# Side-chain swaps in an antibody Fv directed at a DDE Tnp4 domain-containing protein

The target was a bacterial DDE Tnp4 domain-containing protein, whose residues appear here without a prefix: MNVGTVFRWKDFPDPRDGGVKARWFIYLGDSGYLSQVLIAYPCTTTSQINHFQDGGDRRSHDHYLFKKSPKSPFEEDCILDFDEPPHTPRKSSLENNLSIEEKGELDEQTLRMIYNRVCRSRTYSKVILMDIHESFNKAGITGLKKPK

The starting Fv had a heavy (H:) and a light (L:) chain, each numbered sequentially: VH: EVQLQESGPSLVKPSQTLSLTCSVTGDSVEEHLWSWIRKFPGNKLEYMGYIHQKGYTDYHPSLKSRISITRDTSKNQHYLQLSSVTTEDTATYYCANLNLAYWGEGTLVTVSA VL: DIVLTQSPATLSVTPGDSVSLSCRASQSIGTDLHWYQQKSHESPRLLIKYASKSMSGIPSRFSGSGSGTDFTLSINSVETEDFGMYFCQQGEKYPKTFGGGTKLEIK

The predicted pose of the binder on its target:
């Protein structure tokens, strides 16, 4: 799986609750046996957007409303939540997984924006950020500021 | 390398409880979804249910009243219990991670008086 | 439950023949259909994921196609090692379901 791959994990076994839910992710890289992925929330109704507005439980989160476009692998508008605690599934869980469908890759400009937003988030450790930085460099996305 | 191995009795009497163990090596029962699948005489495959990495379960509706899937994280094992068995429960039982296409070797359980 | 109907139930062929196995879903499952091979006394082996994506190490004579409700597994020039059972499996919804299987046997 390449850096910038958008994928849908249909049977995502969320480690934070007992649910099995379809979730969308952006692949940010790997280190050792773990991968780094960024969650994306489809905006099928206004209820997802409300979480990030006044009165919502994520109103303080850095986020980005990613608009659907013909060049985008997303099937709908999606909210990227940069203050979601990092998702680090095993690399083997992403390989040959029948509940995962790759949807396409984001362009370099979008990936640079994502990198900068992730780097300013307080939920990512320096170790994770350095792993993402190296993964982006190996993918040909160079000139990125090193995480502080 | 991930390996799954079923163990338990090969013969069970009607009305008793069928109990099987799945031993997992190379991965953790605290990860993924771990499933039981059975293959009847005549080659029909039936998904039975899973146990979630947090211990929650989901069962095939036809089995909900008789099935229990549990785990012991210290032994890296998960278990199938199927109560009130009949001869129609005779099958080869597989433990599996269906999403990663990991399958055990299978164990034949015969339900006979 | 999503019902998968496989046809034919049995294919009797000579090595070198080319065959197609059908799997039909009771409702649309997009491309969320997977093909397994199971030989006698063995566990199922995944051949094709997502209708058409071959697994690593699978011979090129195996290919898959289809979307929605109609799916096909093709074997170009059957070899003696290919005889056995073939199952389709849908991954779109729980409970995950399997087709009734196609037995590929020597004529």
């Amino acid at each position: 799986m390449n850096v910038g791959t958008v994928f849908r994990w249909k049977d995502f076994p969320d480690p934070r609750d007992g649910g099995v839910k379809a979730r969308w992710f952006i692949y940010l890289g790997d280190s050792g046996y773990l991968s780094q992925v960024l969650i994306a929330y489809p905006c099928t109704t206004t209820s997802q957007i409300n979480h990030f507005q006044d009165g919502g439980d994520r109103r303080s989160h850095d986020h980005y409303l990613f608009k659907k476009s013909p060049k985008s692998p997303f099937e709908e508008d999606c909210i990227l939540d940069f203050d979601e605690p990092p998702h680090t599934p095993r690399k083997s869980s992403l390989e040959n997984n029948l509940s995962i469908e790759e949807k396409g890759e984001l362009d370099e400009q979008t990936l640079r924006m994502i990198y900068n937003r992730v780097c300013r988030s307080r939920t990512y450790s320096k170790v994770i950020l350095m792993d993402i930085h190296e993964s982006f460099n190996k993918a040909g996305i160079t000139g990125l500021k090193k995480p502080k | 390398e991930v390996q799954l191995q079923e163990s338990g009795p090969s013969l069970v009497k009607p009305s008793q409880t069928l109990s099987l163990t799945c031993s997992v090596t190379g991965d953790s029962v605290e990860e993924h979804l771990w499933s039981w699948i059975r293959k009847f005489p005549g080659n029909k495959l039936e998904y039975m249910g899973y146990i979630h990495q947090k211990g929650y379960t989901d069962y095939h509706p036809s089995l909900k009243s008789r099935i229990s899937i549990t785990r012991d994280t210290s032994k890296n094992q998960h278990y199938l219990q199927l109560s009130s068995v009949t001869t129609e429960d005779t099958a080869t039982y597989y433990c599996a991670n269906l999403n990663l296409a990991y399958w055990g070797e299978g164990t034949l359980v015969t339900v006979s008086a | 439950d999503i019902v998968l109907t496989q046809s034919p139930a049995t294919l009797s062929v000579t090595p070198g023949d080319s065959v197609s196995l059908s799997c039909r879903a009771s409702q649309s499952i997009g491309t969320d259909l997977h093909w397994y091979q199971q030989k006698s006394h063995e566990s199922p082996r995944l051949l094709i994921k997502y209708a058409s994506k071959s697994m690593s190490g699978i011979p090129s004579r195996f290919s898959g196609s289809g979307s929605g409700t109609d799916f096909t597994l093709s074997i170009n020039s059957v070899e003696t090692e290919d005889f056995g059972m073939y199952f389709c499996q849908q991954g779109e919804k729980y409970p995950k379901t399997f087709g009734g299987g196609t037995k590929l046997e020597i004529k």

All structures and outcomes described here were computed, and none was confirmed by experiment.

(1) The first variant was H:H52L/L:Y50W/L:G91W. H:H52 had lain against P13, G18 and G19, L:Y50 had hydrogen-bonded to K10 and the L98 and I100 backbone, and L:G91 had only grazed K10. Predicted affinity fell below that of the starting design, which remained the current lead. L:W91 reached L98 and S99, but the pose shifted, and the hydrogen bonds from H:52 to G19 and from L:50 to K10 and L98 disappeared. Added bulk and lost polar groups may both have contributed.

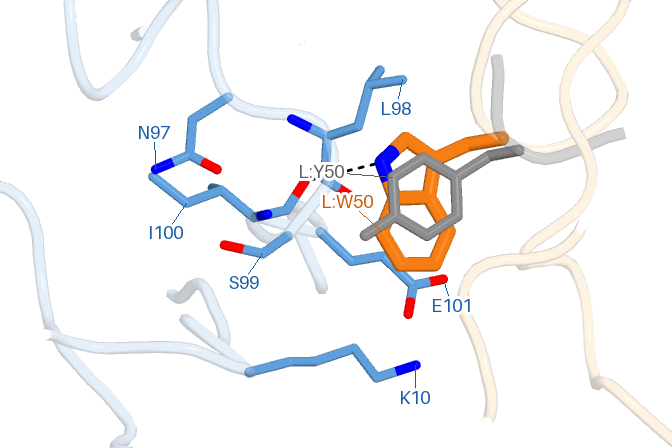
L:Y50W beside K10 and N97 to E101, with the old side chain in gray, the new one in orange and target residues in blue. In every panel, a dashed line is a polar contact in that particular model; the text counts only contacts that most of the models share.

(2) H:D27E lengthened a CDR-H1 acid that had scarcely reached R90. With this swap, the Fv was predicted to bind about as before, and it was not kept. The glutamate formed a salt bridge with R90 and a hydrogen bond to S92, while H:K54 lost its bond to P15. Polar contacts at an exposed edge may gain little over contact with water.

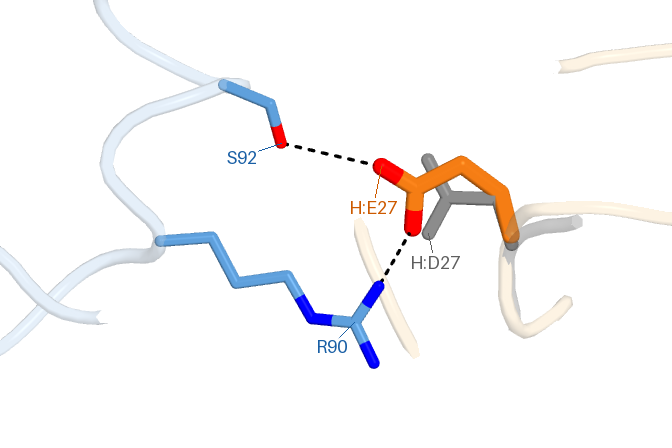
H:D27E with target residues R90 and S92.

(3) H:K54Y replaced a CDR-H2 lysine that had rested on P15 and hydrogen-bonded to its backbone. Modelled binding improved, and the variant became the current lead. The tyrosine gave up that bond but covered both P13 and P15, probably benefiting from the way aromatic rings stack against proline. Elsewhere, H:Y50 and L:Y94 made new contacts with V20, and L:E92 paired with R8.

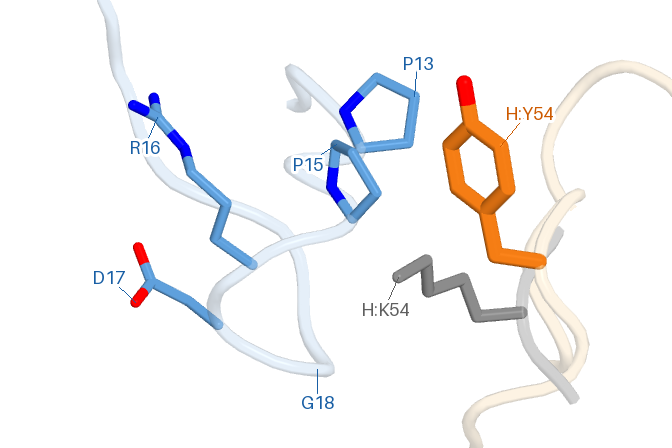
H:K54Y with target residues P13 and P15 to G18.

(4) H:Y54Q/L:Y94F removed the ring lying over P13 and P15, together with the hydroxyl of a CDR-L3 tyrosine that had hydrogen-bonded to D11 and touched V20. The prediction was a large regression from the current lead. The Fv could not be placed reliably on the target, so no new contacts could be read, and this variant alone could not separate the two swaps.

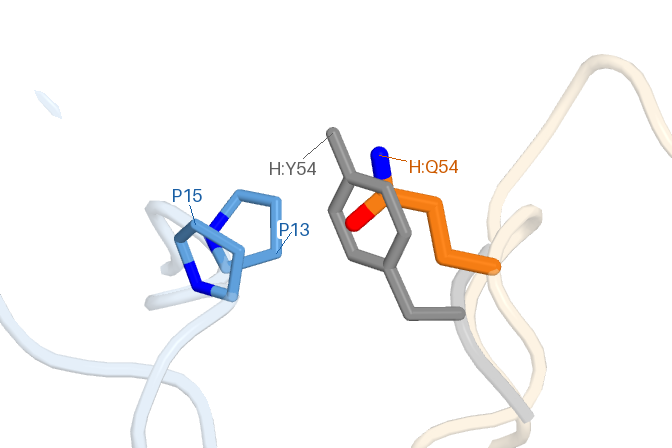
H:Y54Q with target residues P13 and P15.

(5) In H:Q53F/H:N99R/L:D32T, the original residues had respectively touched P13, hydrogen-bonded to D11 and the L98 backbone, and formed a salt bridge with K10. The computed outcome was a steep decline, and no dependable binding geometry emerged. Disturbing the partners of both K10 and D11 was a plausible cause, as was crowding by the larger side chains.

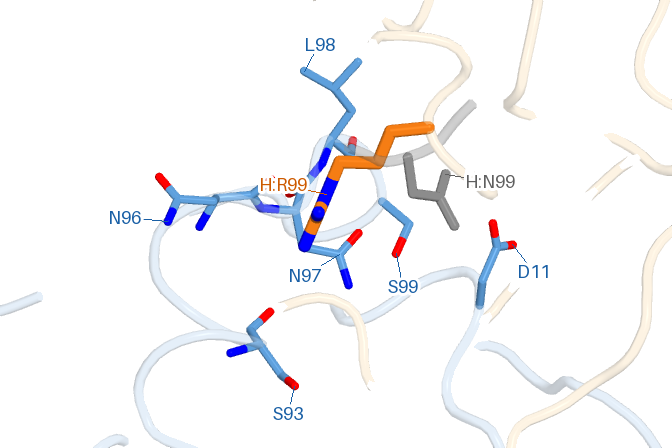
H:N99R, laid onto the earlier design's pose, with D11, S93 and N96 to S99.

(6) H:L100K/L:K93E changed a CDR-H3 leucine that had leaned on N97 and a CDR-L3 lysine with no persistent target contact. Predicted affinity stayed level with the current lead, and neither swap was retained. H:K100 hydrogen-bonded to the backbone of S92 and E95, while L:E93 stayed clear of the target. The new bonds may simply have offset the lost packing.

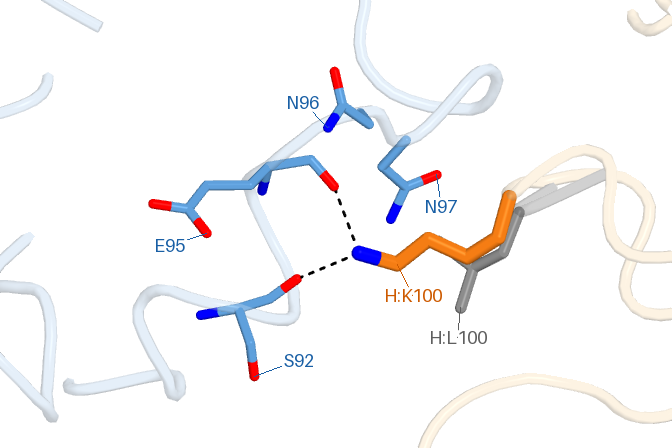
H:L100K with target residues S92, E95, N96 and N97.

(7) H:Y50H/H:L100K paired the same replacement of the leucine beside N97 with a swap of the CDR-H2 tyrosine that had touched V20 and bonded to its backbone. The Fv was expected to bind much as before, so the current lead stood. The lysine again found S92 and E95, whereas the histidine only brushed V20. The tyrosine's hydrogen bond thus seemed dispensable, unless the lysine masked its loss.

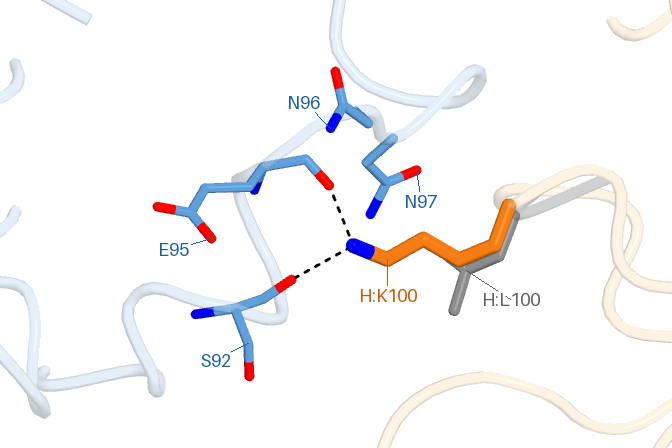
H:L100K, in the variant also carrying H:Y50H, with S92, E95, N96 and N97.

(8) H:Y54Q, now alone, replaced the tyrosine spanning P13 and P15. Modelled binding became much worse, and the swap was discarded. Glutamine behaved like the original lysine, touching P15 and bonding to its backbone but missing P13, and the neighboring contacts gained in variant 3 vanished. This suggested that a broad ring over both prolines mattered more than a hydrogen bond. The swap could also have accounted for the loss in variant 4, leaving the effect of L:Y94F unknown.

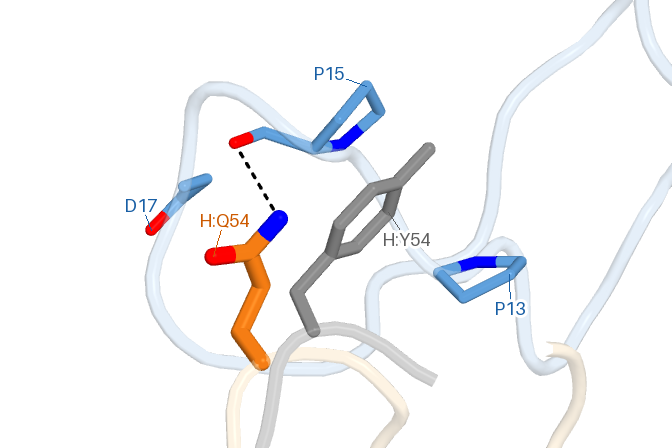
H:Y54Q with target residues P13, P15 and D17.

(9) L:D32Q/L:K96S neutralized two light-chain residues that had formed salt bridges with K10 and D11, respectively. The result was a large predicted setback against the current lead. With no trustworthy model of the complex, the new contacts were unknown. These adjacent, opposite target charges probably helped to orient the Fv, although neither bridge was tested separately.

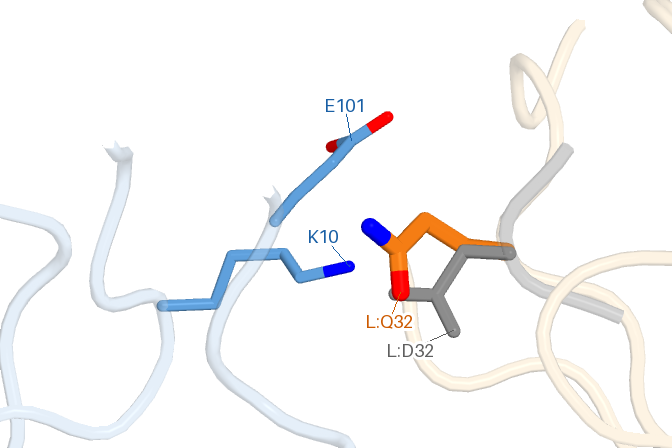
L:D32Q, laid onto the earlier design's pose, with K10 and E101.

(10) H:L33Q/L:K49M altered a CDR-H1 leucine lying against V20 and a framework lysine lying against L98. The computed outcome for binding was a decline, and both swaps were dropped. Methionine preserved the L98 contact. Glutamine hydrogen-bonded to D11 but left V20, as did H:Y50, so uncovering that nonpolar side chain may have cost more than the new bond returned.

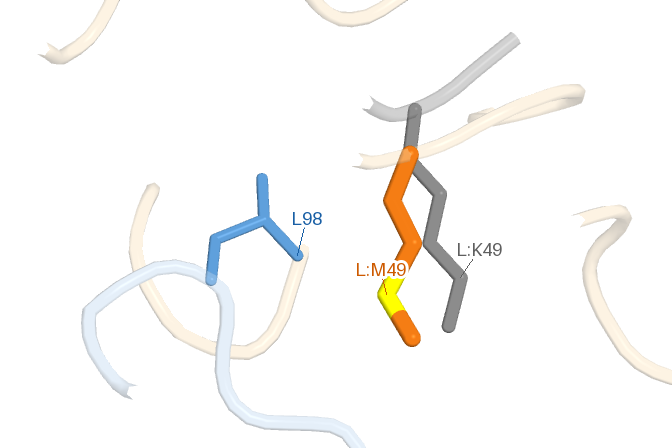
L:K49M with target residue L98.

(11) L:G91A added a methyl group to the CDR-L3 glycine at the fringe of K10. Affinity was predicted to hold steady, and the current lead was unchanged. Alanine made the same marginal contact, suggesting that there was room for a small side chain but nothing for it to grip.

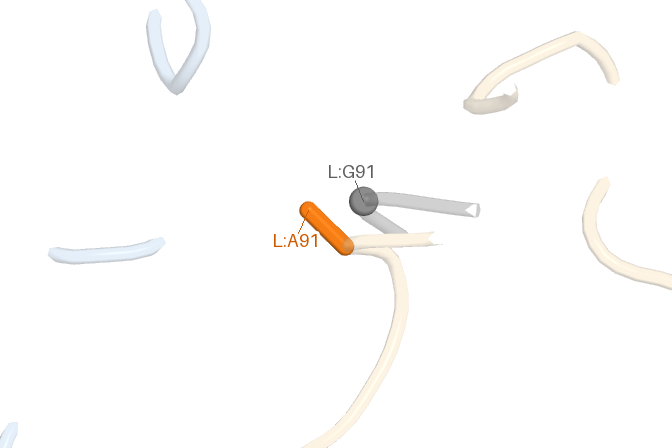
L:G91A, with no target residue close enough to be drawn.

(12) L:T31I replaced a CDR-L1 threonine that had only skimmed E101. The Fv was modelled as binding about as tightly as before, and the swap was not adopted. Isoleucine engaged E101 no more closely, so the position was probably too peripheral for added hydrophobicity to count.

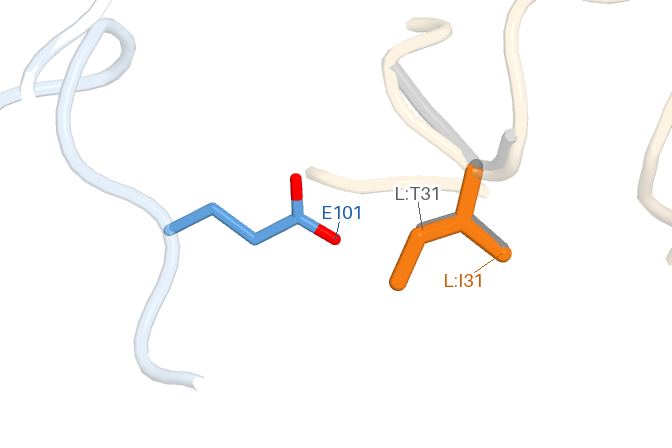
L:T31I with target residue E101.

(13) H:Q53E/H:G55D/H:A101P changed a CDR-H2 glutamine resting on P13 and two residues without lasting target contacts. Predicted binding strengthened, and all three swaps entered the current lead. H:E53 kept P13 and added a salt bridge with R90, while H:D55 and H:P101 remained out of contact. H:H52 now bonded to the D11 backbone and touched V20, and H:L33 moved from V20 to D11. The salt bridge may have helped, but pairing with R90 had not sufficed in variant 2, and the other swaps could have acted through loop shape.

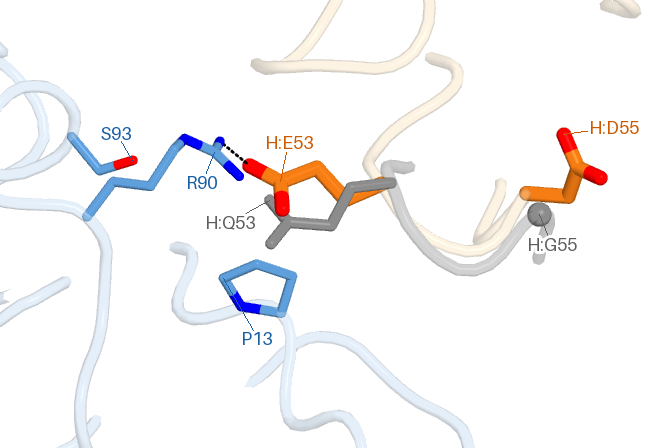
H:Q53E and H:G55D with target residues P13, R90 and S93.

(14) In H:Y56N/L:T31N/L:Y94H, H:Y56 had stretched across P13, D14 and G18 to V20, bonding to the D14 backbone; L:T31 had been near E101, and L:Y94 had lain against and bonded to D11. The prediction was a step back from the current lead, which was retained. H:N56 reached only G18 and G19, bonding to the latter, L:N31 stayed marginal, and L:H94 kept the D11 bond without the packing. Reduced aromatic coverage was a likely, though not isolated, cause.

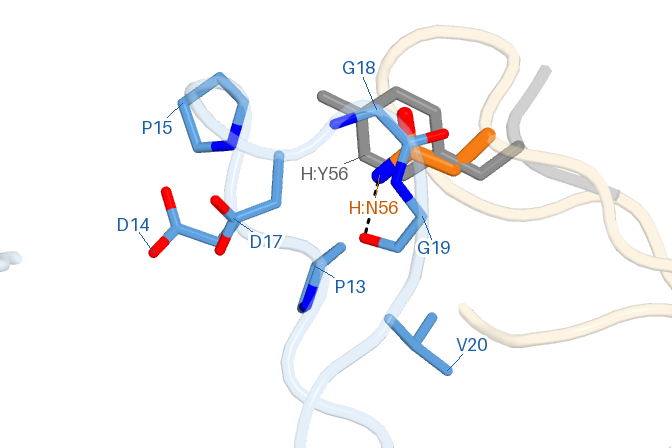
H:Y56N with target residues P13 to P15 and D17 to V20.

(15) H:Y50L/H:Y54I/H:L100M replaced the tyrosine against V20, the tyrosine over P13 and P15, and a leucine that now just grazed N96. Computed binding declined, and the variant was set aside. H:L50 nearly lost V20, H:M100 stayed marginal, and H:I54 still touched both prolines. However, H:H52 and H:Y56 lost their backbone bonds to D11 and D14, hinting that aliphatic side chains supported the CDR-H2 arrangement less well than rings.

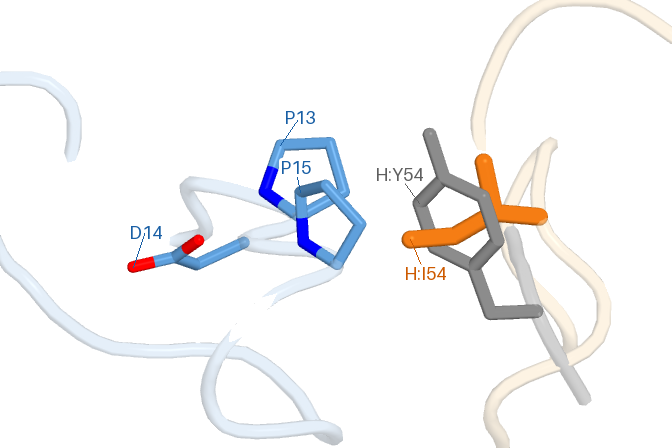
H:Y54I with target residues P13, D14 and P15.

(16) H:L98Y/L:K49H/L:Y50D changed residues around the target's L98. H:L98 had approached it only loosely, L:K49 had lain against it, and L:Y50 had bonded to its backbone while covering it and E101. Predicted affinity sank far below the current lead, and no credible pose was found. An aspartate at L:50 would have removed nonpolar cover and put a negative charge near E101, though the other swaps may have shared the blame.

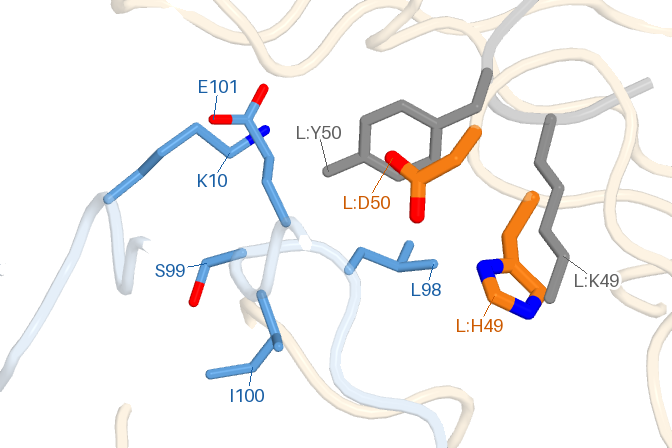
L:Y50D and L:K49H with target residues K10 and L98 to E101.

(17) H:L100K/L:K96R replaced the leucine at the edge of N96 and a CDR-L3 lysine that no longer held a steady target contact. The Fv was predicted to bind more tightly, and the variant became the current lead. H:K100 hydrogen-bonded to the N96 backbone, and L:R96 lightly touched D11 and S99. Because H:L100K had brought no net gain in variants 6 and 7, the arginine or the altered background may have mattered, but these modest contacts did not settle the question.

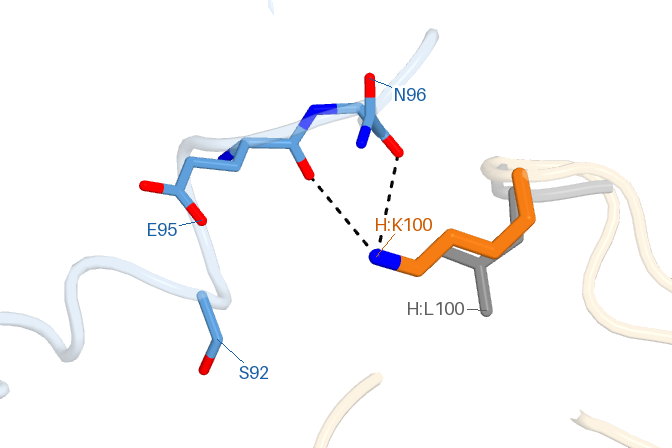
H:L100K with target residues S92, E95 and N96.

The best design overall was variant 17, which carried H:Q53E/H:K54Y/H:G55D/H:L100K/H:A101P/L:K96R. Its interface was modelled with confidence, and its predicted binding was far better than at the start.

Its sequence was: VH: EVQLQESGPSLVKPSQTLSLTCSVTGDSVEEHLWSWIRKFPGNKLEYMGYIHEYDYTDYHPSLKSRISITRDTSKNQHYLQLSSVTTEDTATYYCANLNKPYWGEGTLVTVSA VL: DIVLTQSPATLSVTPGDSVSLSCRASQSIGTDLHWYQQKSHESPRLLIKYASKSMSGIPSRFSGSGSGTDFTLSINSVETEDFGMYFCQQGEKYPRTFGGGTKLEIK

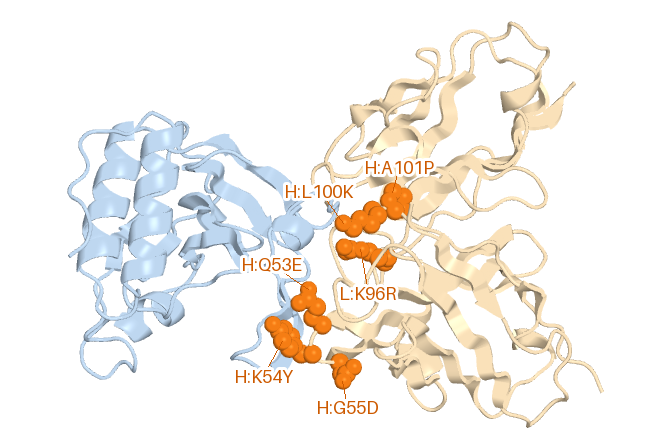
The whole final complex, with the target in pale blue, the binder in pale orange and side chains that differ from the start as orange spheres.

Taken together, the predictions favored aromatic cover of the target surface from P13 to V20. The clearest evidence was for tyrosine at H:54, over P13 and P15, with support from combined swaps for keeping H:Y56 beside it. Around K10 and D11 they favored complementary polar groups: acids at L:32 and L:92 for the lysine, hydrogen-bond donors at H:N99 and L:Y94 for the aspartate, and a basic residue nearby at L:96. The target's L98 was held by L:Y50, L:K49 and the H:N99 backbone. Glutamate at H:53, facing R90, and lysine at H:100, facing the N96 backbone, belonged to the best design, though neither was shown to help alone.

The predictions argued against glutamine at H:54 and against combinations that removed the CDR-H2 tyrosines, neutralized the partners of K10 and D11, or replaced L:Y50. Small changes at H:27, L:31 and L:91 offered no computed gain, and a new hydrogen bond or salt bridge was not by itself a sign of tighter predicted binding.